Student: The target is a DUF302 domain-containing protein from Acetatifactor: MDRLAENQYKLDININQMKKVGFKFDHELEEYVYKFPVYKYNGIPLIFCKLGIDEDTKRIWFNVCDSNNILYSPYYYKEFGKNRIIPQIEKEILKVLNKLKATKVN

The starting binder is a nanobody: QVQLQESGGGLVQPGGSLRLSCAASGDISLILQMGWYRQSPGKQRELVATISRGGITRHVYSVKGRFTISRENAKNAWYLQMNSLKPEDTGVYYCHALLRTSEISWGQGTQVTVSS

Computed backbone of the complex, before any changes:
Amino acid sequence: MDRLAENQYKLDININQMKKVGFKFDHELEEYVYKFPVYKYNGIPLIFCKLGIDEDTKRIWFNVCDSNNILYSPYYYKEFGKNRIIPQIEKEILKVLNKLKATKVN
Amino acid sequence: QVQLQESGGGLVQPGGSLRLSCAASGDISLILQMGWYRQSPGKQRELVATISRGGITRHVYSVKGRFTISRENAKNAWYLQMNSLKPEDTGVYYCHALLRTSEISWGQGTQVTVSS
Repeated sequence: MDRLAENQYKLDININQMKKVGFKFDHELEEYVYKFPVYKYNGIPLIFCKLGIDEDTKRIWFNVCDSNNILYSPYYYKEFGKNRIIPQIEKEILKVLNKLKATKVN
Repeated sequence: QVQLQESGGGLVQPGGSLRLSCAASGDISLILQMGWYRQSPGKQRELVATISRGGITRHVYSVKGRFTISRENAKNAWYLQMNSLKPEDTGVYYCHALLRTSEISWGQGTQVTVSS
């Protein structure tokens, strides 16, 4: 599977820098995350990304979830068929990675 | 790597109970969220319940009040207690883990059949 997770990115910033750019502590995950919408319908955000940084490796991880913080299954499981929203989700994730100055890990 | 193994499925009459177990092995520290999905014949795999690292649980409406997800950290195990089972609960139940690496790990599935 050649999702963005397999083309790993890293961002070498400390917790103070993370807080400055908008990372907040997520009590469900017990991690600092940058949460942002990746799909809106009629202006209403329906699908979100929670993006975090591994403290030891500085590698980016993320998940894609709905407004109730439940994983958005069509992003993860191809048996749900074609889904035109997936390219939009990945485009928004890439925009945020670029905004944060994250770089690819070869 | 994280490996998941389900157990506890079986045949039960309507109104009965089952307890599913999910044992995790490998790098458990990678797990951010655990959950249960189910798949009935001819249907898409659907979410049943999740529990986050911080202990926040969520259940979909169709099982709320009947099913309870829980965890036992000492055994690296997660459970789905299923009460008041109905024929529409029949399906293959999968344990899954959301990992810090943005990957999802799946179990192989355990069959639950609710039939009179």

How does it sit?

Tutor: Numbering each chain sequentially, the binder's CDR2 grips target E28, while binder R53 and R100 form salt bridges with target E31. Binder L32, in CDR1, rests on target W61. CDR3 runs along target W61 to N63 and reaches L71, Y76 and Y77, with framework contacts nearby. All structures and changes in binding here are computed, not measured.

Student: The first round tries I56W in CDR2, where isoleucine touches target E28. What happens?

Tutor: It scores above the start and becomes the current lead. Tryptophan touches target H27 as well as E28, and binder R53 adjusts its contacts, though neither change necessarily explains the gain.

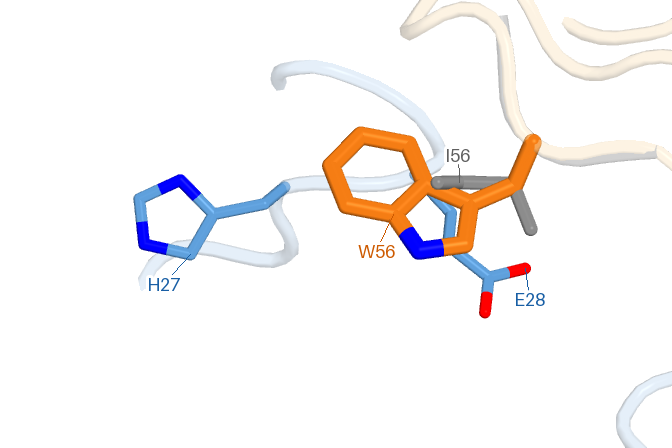
I56W beside target H27 and E28, with the old side chain gray, the new one orange and target residues blue. In every panel, a dashed line is a polar contact in that particular model; the description keeps to bonds found in a majority of the models.

Student: What about L32M? That leucine lies against target E31 and W61.

Tutor: It scores far below the current lead, with no reliable placement on the target. Methionine is also hydrophobic, so leucine's branched shape may matter.

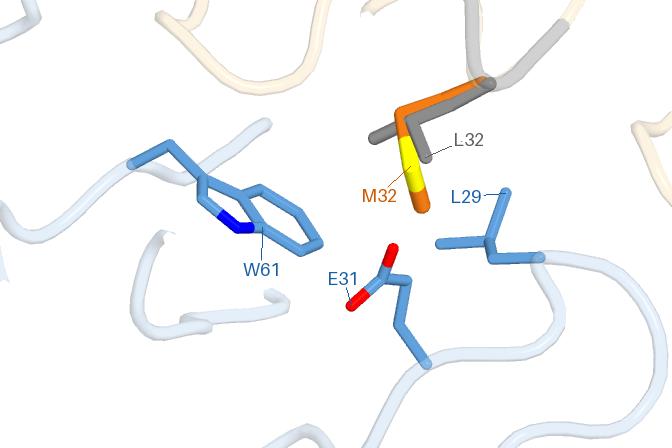
L32M overlaid on the earlier pose, near target L29, E31 and W61.

Student: And W56I+S102R? Tryptophan touches target H27 and E28; the CDR3 serine touches target A5 and hydrogen-bonds to F62's backbone.

Tutor: The pair scores far below, and its position is uncertain. Isoleucine was tolerated at the start, so suspicion falls on arginine, perhaps too long for the serine's site.

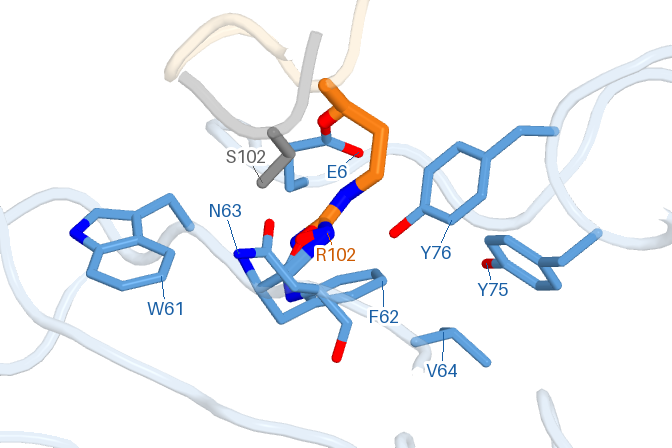
S102R near target W61, F62 and Y76.

Student: Does W56V alone matter, replacing the ring against target H27 and E28?

Tutor: It scores about level, so tryptophan stays. Valine touches only target E28, suggesting that the H27 contact is dispensable.

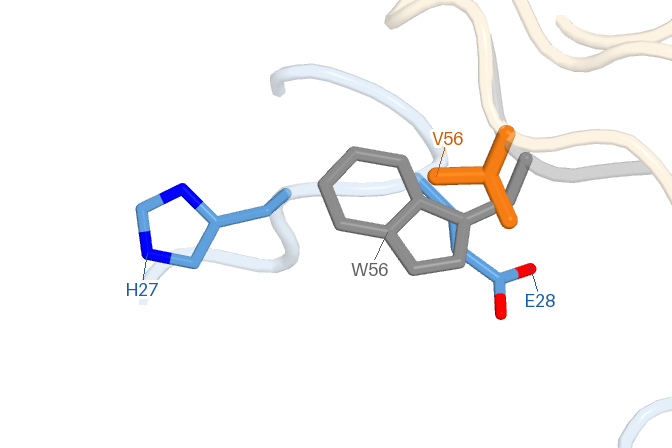
W56V beside target H27 and E28.

Student: S52K+G54S changes two CDR2 residues that hydrogen-bond to target E28's backbone. How does it fare?

Tutor: Far below the current lead, without a dependable pose. This close backbone approach may need small residues, although the substitutions aren't separated.

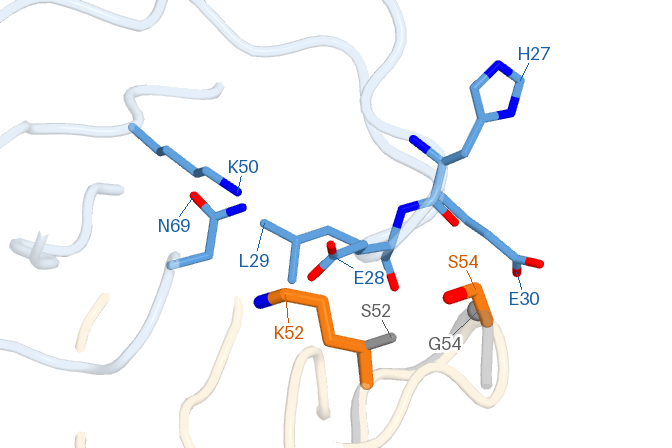
S52K+G54S overlaid on the earlier pose, near target E28 and E30.

Student: S52N+S102W replaces the serines bonded to the backbones of target E28 and F62. What follows?

Tutor: It scores far below, and no convincing arrangement emerges. Either larger side chain could crowd a site where serine fits.

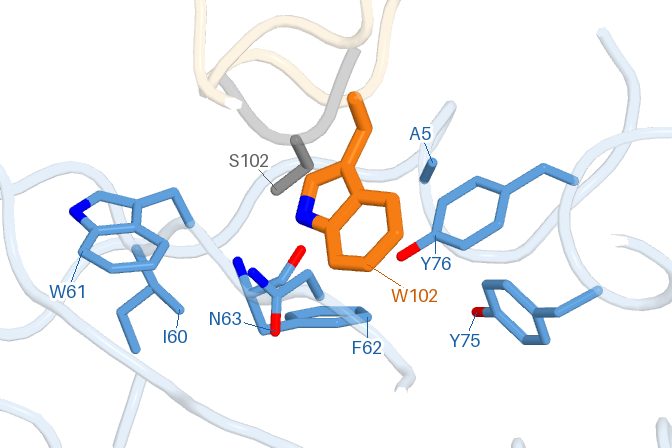
S102W near target A5, W61 and F62.

Student: What of S52Y+T101V? The serine bonds to target E28, while the CDR3 threonine grazes target A5 and W61.

Tutor: This scores below the current lead. Tyrosine still touches target E28 but loses the backbone hydrogen bond, a plausible cost. Valine only brushes target W61.

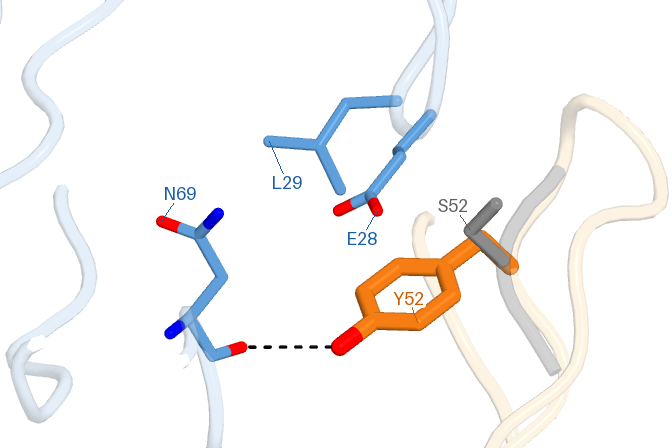
S52Y near target E28, L29 and N69.

Student: In CDR3, L98M+E103L changes a leucine touching target N63 and L71 and a glutamate with no steady partner. The result?

Tutor: It scores above, and both substitutions carry forward. Methionine keeps those contacts and adds target L29, while the new leucine skims target A5. Longer hydrophobic reach may help, as may removing negative charge near an acidic surface.

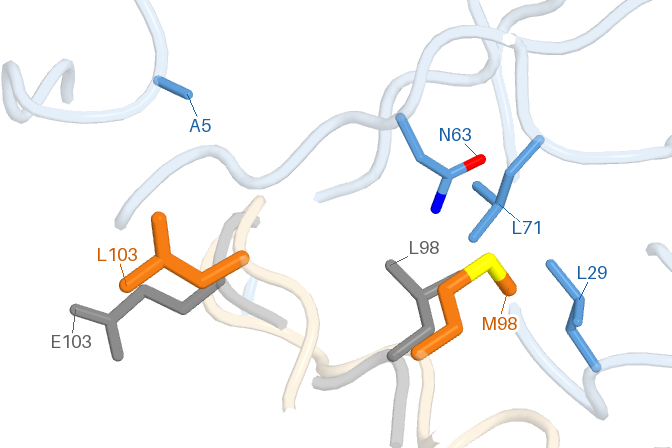
L98M+E103L with target A5, L29, N63 and L71.

Student: And L32K+R53K? Leucine touches target E31 and W61; arginine pairs with target E30 and E31 and bonds to the L29 and E30 backbones.

Tutor: That scores far below, with no trustworthy pose. Lysine may be unwelcome in the leucine's packing site, and it offers fewer hydrogen bonds than arginine.

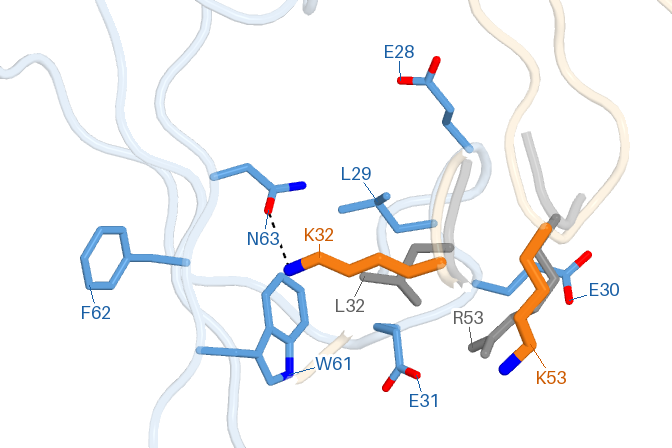
L32K+R53K near target E30, E31 and W61.

Student: R53Q+S102R changes that same arginine and the serine bonded to target F62. How does it compare?

Tutor: Far below the current lead, its placement unresolved. Glutamine cannot form salt bridges, but S102R appeared in an earlier loss too, so either could be responsible.

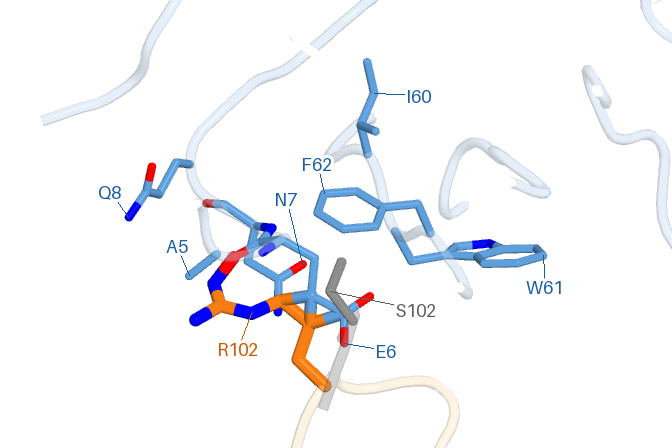
S102R near target A5, N7 and F62.

Student: What about L32I+S102N, where leucine meets target E31 and W61, and serine meets target A5 and F62?

Tutor: It scores far below. Asparagine adds a bond to target A5's backbone, but isoleucine loses target E31, and binder M98 loses target L29. Altered branching may disturb packing enough to outweigh the added bond.

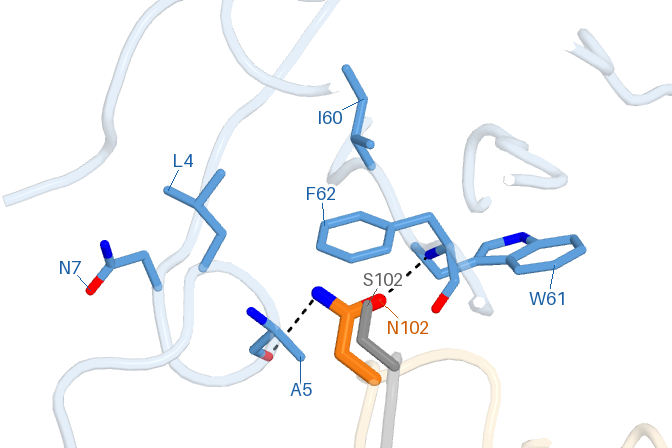
S102N near target A5, W61 and F62.

Student: R100E+L103Q replaces an arginine that pairs with target E31 and D54 and touches W61, plus the leucine skimming target A5. What happens?

Tutor: The score lands far below, and the binder cannot be placed reliably. Glutamate would face two acidic target residues, so repulsion is a likely contributor.

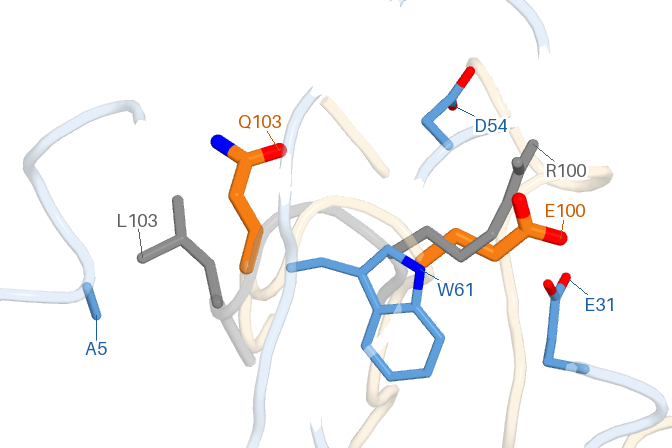
R100E+L103Q overlaid on the earlier pose, near target A5, E31, D54 and W61.

Student: And R53P+S102G, changing the arginine across target L29 to E31 and the serine at target F62?

Tutor: Also far below, without a settled pose. Proline removes both charge and a backbone hydrogen-bond donor, while glycine removes serine's hydroxyl. Both anchors may suffer.

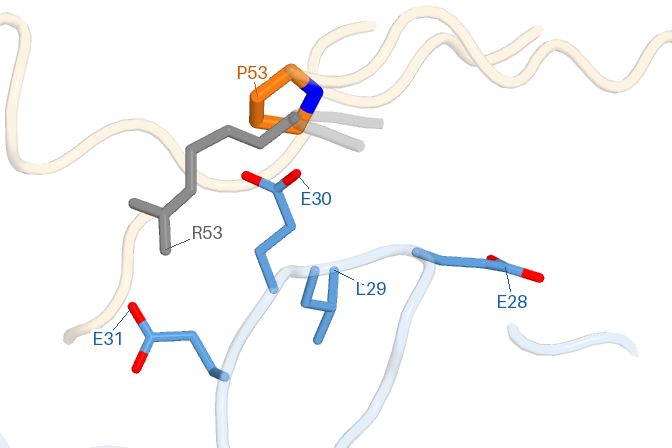
R53P overlaid on the earlier pose, beside target E28 to E31.

Student: R100K+I104T changes the arginine paired with target E31 and D54, and a CDR3 isoleucine against target L71 and Y76. Where does it land?

Tutor: Above, making it the current lead. Lysine keeps target E31 and W61 but loses D54. Threonine keeps target Y76, and both it and binder H96 hydrogen-bond to target Y77. Those new bonds, with the positive charge preserved, may explain the gain.

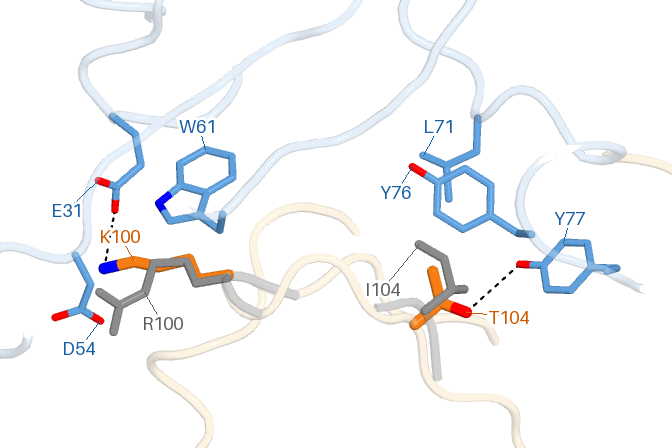
R100K+I104T with target E31, W61, Y76 and Y77.

Student: What does G54R do, given glycine's backbone bond to target E28?

Tutor: It scores far below. Arginine gains a salt bridge to target E30, but binder positions 52, 53 and 54 all lose their bonds to target E28's backbone. The new charge pair apparently cannot replace that network.

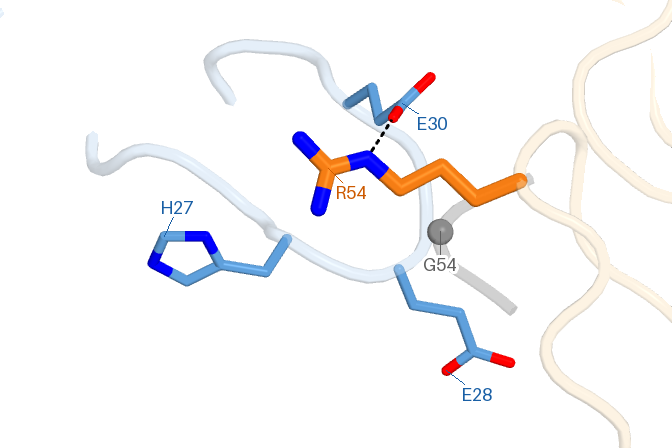
G54R near target H27, E28 and E30.

Student: S102N+T104P replaces the serine at target A5 and F62, and the threonine touching target Y76 and bonded to Y77. How does that score?

Tutor: Above the current lead, so both are kept. Asparagine bonds to the backbones of target A5, N7 and F62, and proline lies against target L71 and Y76. Binder L99 gains a backbone bond to target N63, though the bonds from binder positions 96 and 104 to target Y77 disappear. Proline may steady the loop while asparagine anchors it. This also points toward L32I in the earlier loss with S102N.

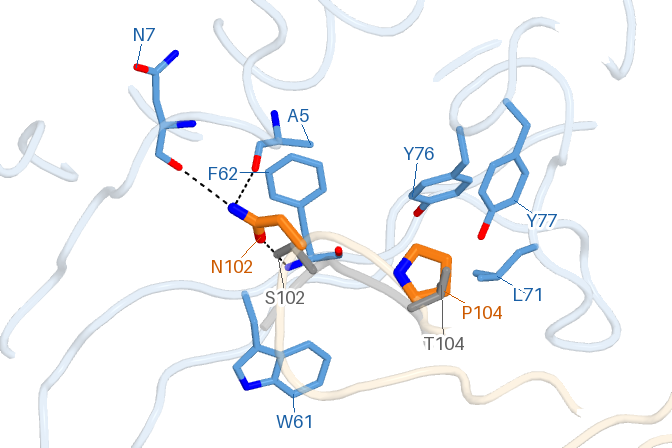
S102N+T104P with target A5, N7, F62, L71 and Y76.

Student: And L32F+L99Q? The first leucine now touches target L29 and W61; the second makes that bond to target N63.

Tutor: The pair scores far below. Phenylalanine adds target N63, but glutamine has no stable contact, and binder R53 and R58 lose bonds to target E28 and N68 respectively. The bulkier ring may displace CDR2.

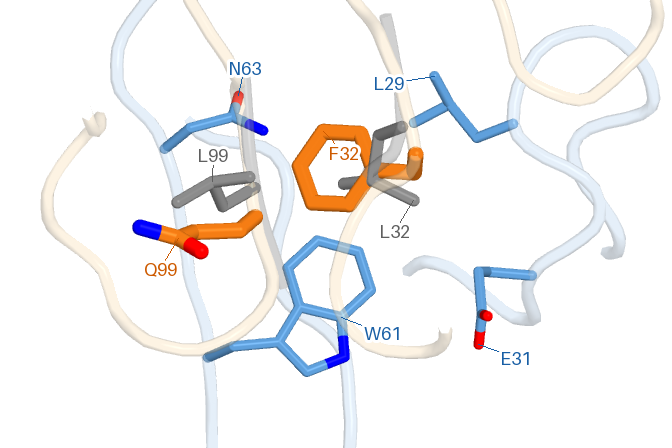
L32F+L99Q near target L29, W61 and N63.

Student: G54W+R58K changes the glycine bonded to target E28 and a CDR2 arginine linking target E28 and N68. The outcome?

Tutor: Far below, with no credible pose. Tryptophan probably disrupts the glycine's close fit, and lysine may not span both of arginine's partners.

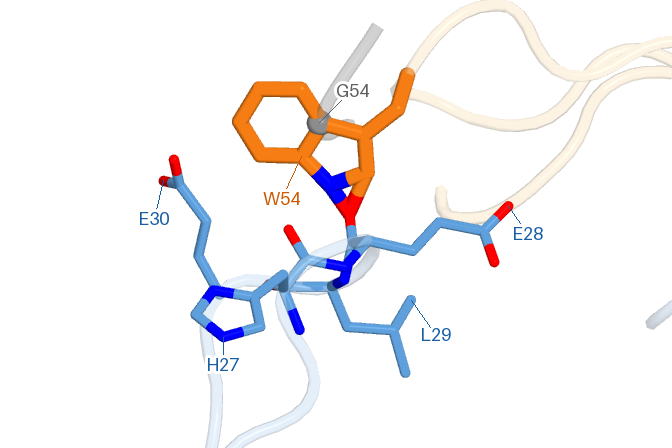
G54W beside target H27 to E30.

Student: What about M98L+N102R? Methionine touches target L29, N63 and L71; asparagine bonds to target A5, N7 and F62.

Tutor: It scores far below the current lead. Leucine retains only target N63, and arginine merely brushes target E6 and Q8. Lost packing and lost backbone bonds probably both count.

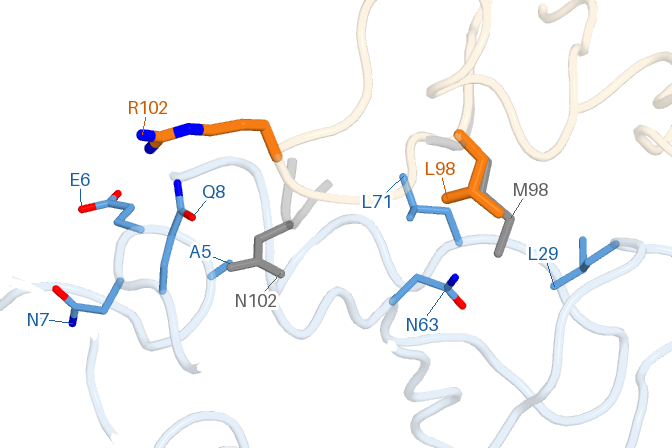
M98L+N102R near target E6, Q8, L29, N63 and L71.

Student: Which design is best overall?

Tutor: The one carrying I56W+L98M+R100K+S102N+E103L+I104P, which scores far above the start and has a confidently predicted interface: QVQLQESGGGLVQPGGSLRLSCAASGDISLILQMGWYRQSPGKQRELVATISRGGWTRHVYSVKGRFTISRENAKNAWYLQMNSLKPEDTGVYYCHAMLKTNLPSWGQGTQVTVSS

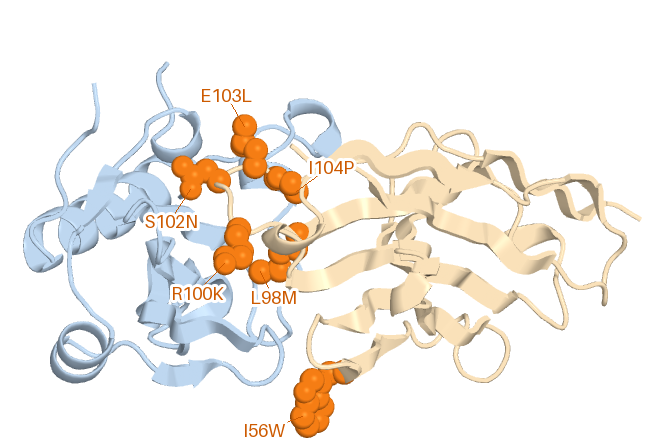
The final complex, with the target pale blue, the binder pale orange and side chains differing from the start as orange spheres.

Student: So what does this target want from a binder?

Tutor: The predictions favor small S52 and G54 in the binder, holding CDR2 against target E28's backbone, with positive R53, R58 and K100 facing target E28 and E31. They favor binder L32 against target W61, while binder position 56 accepts tryptophan or valine.

In CDR3, they favor hydrophobic M98 across target L29 and L71, polar N102 bonding to the target backbone, and compact P104 against target Y76, although each arrived with another substitution. They argue against replacing binder L32 or enlarging G54 and, from paired substitutions only, against bulk at binder positions 52 and 102, losing R53, or negative charge at position 100.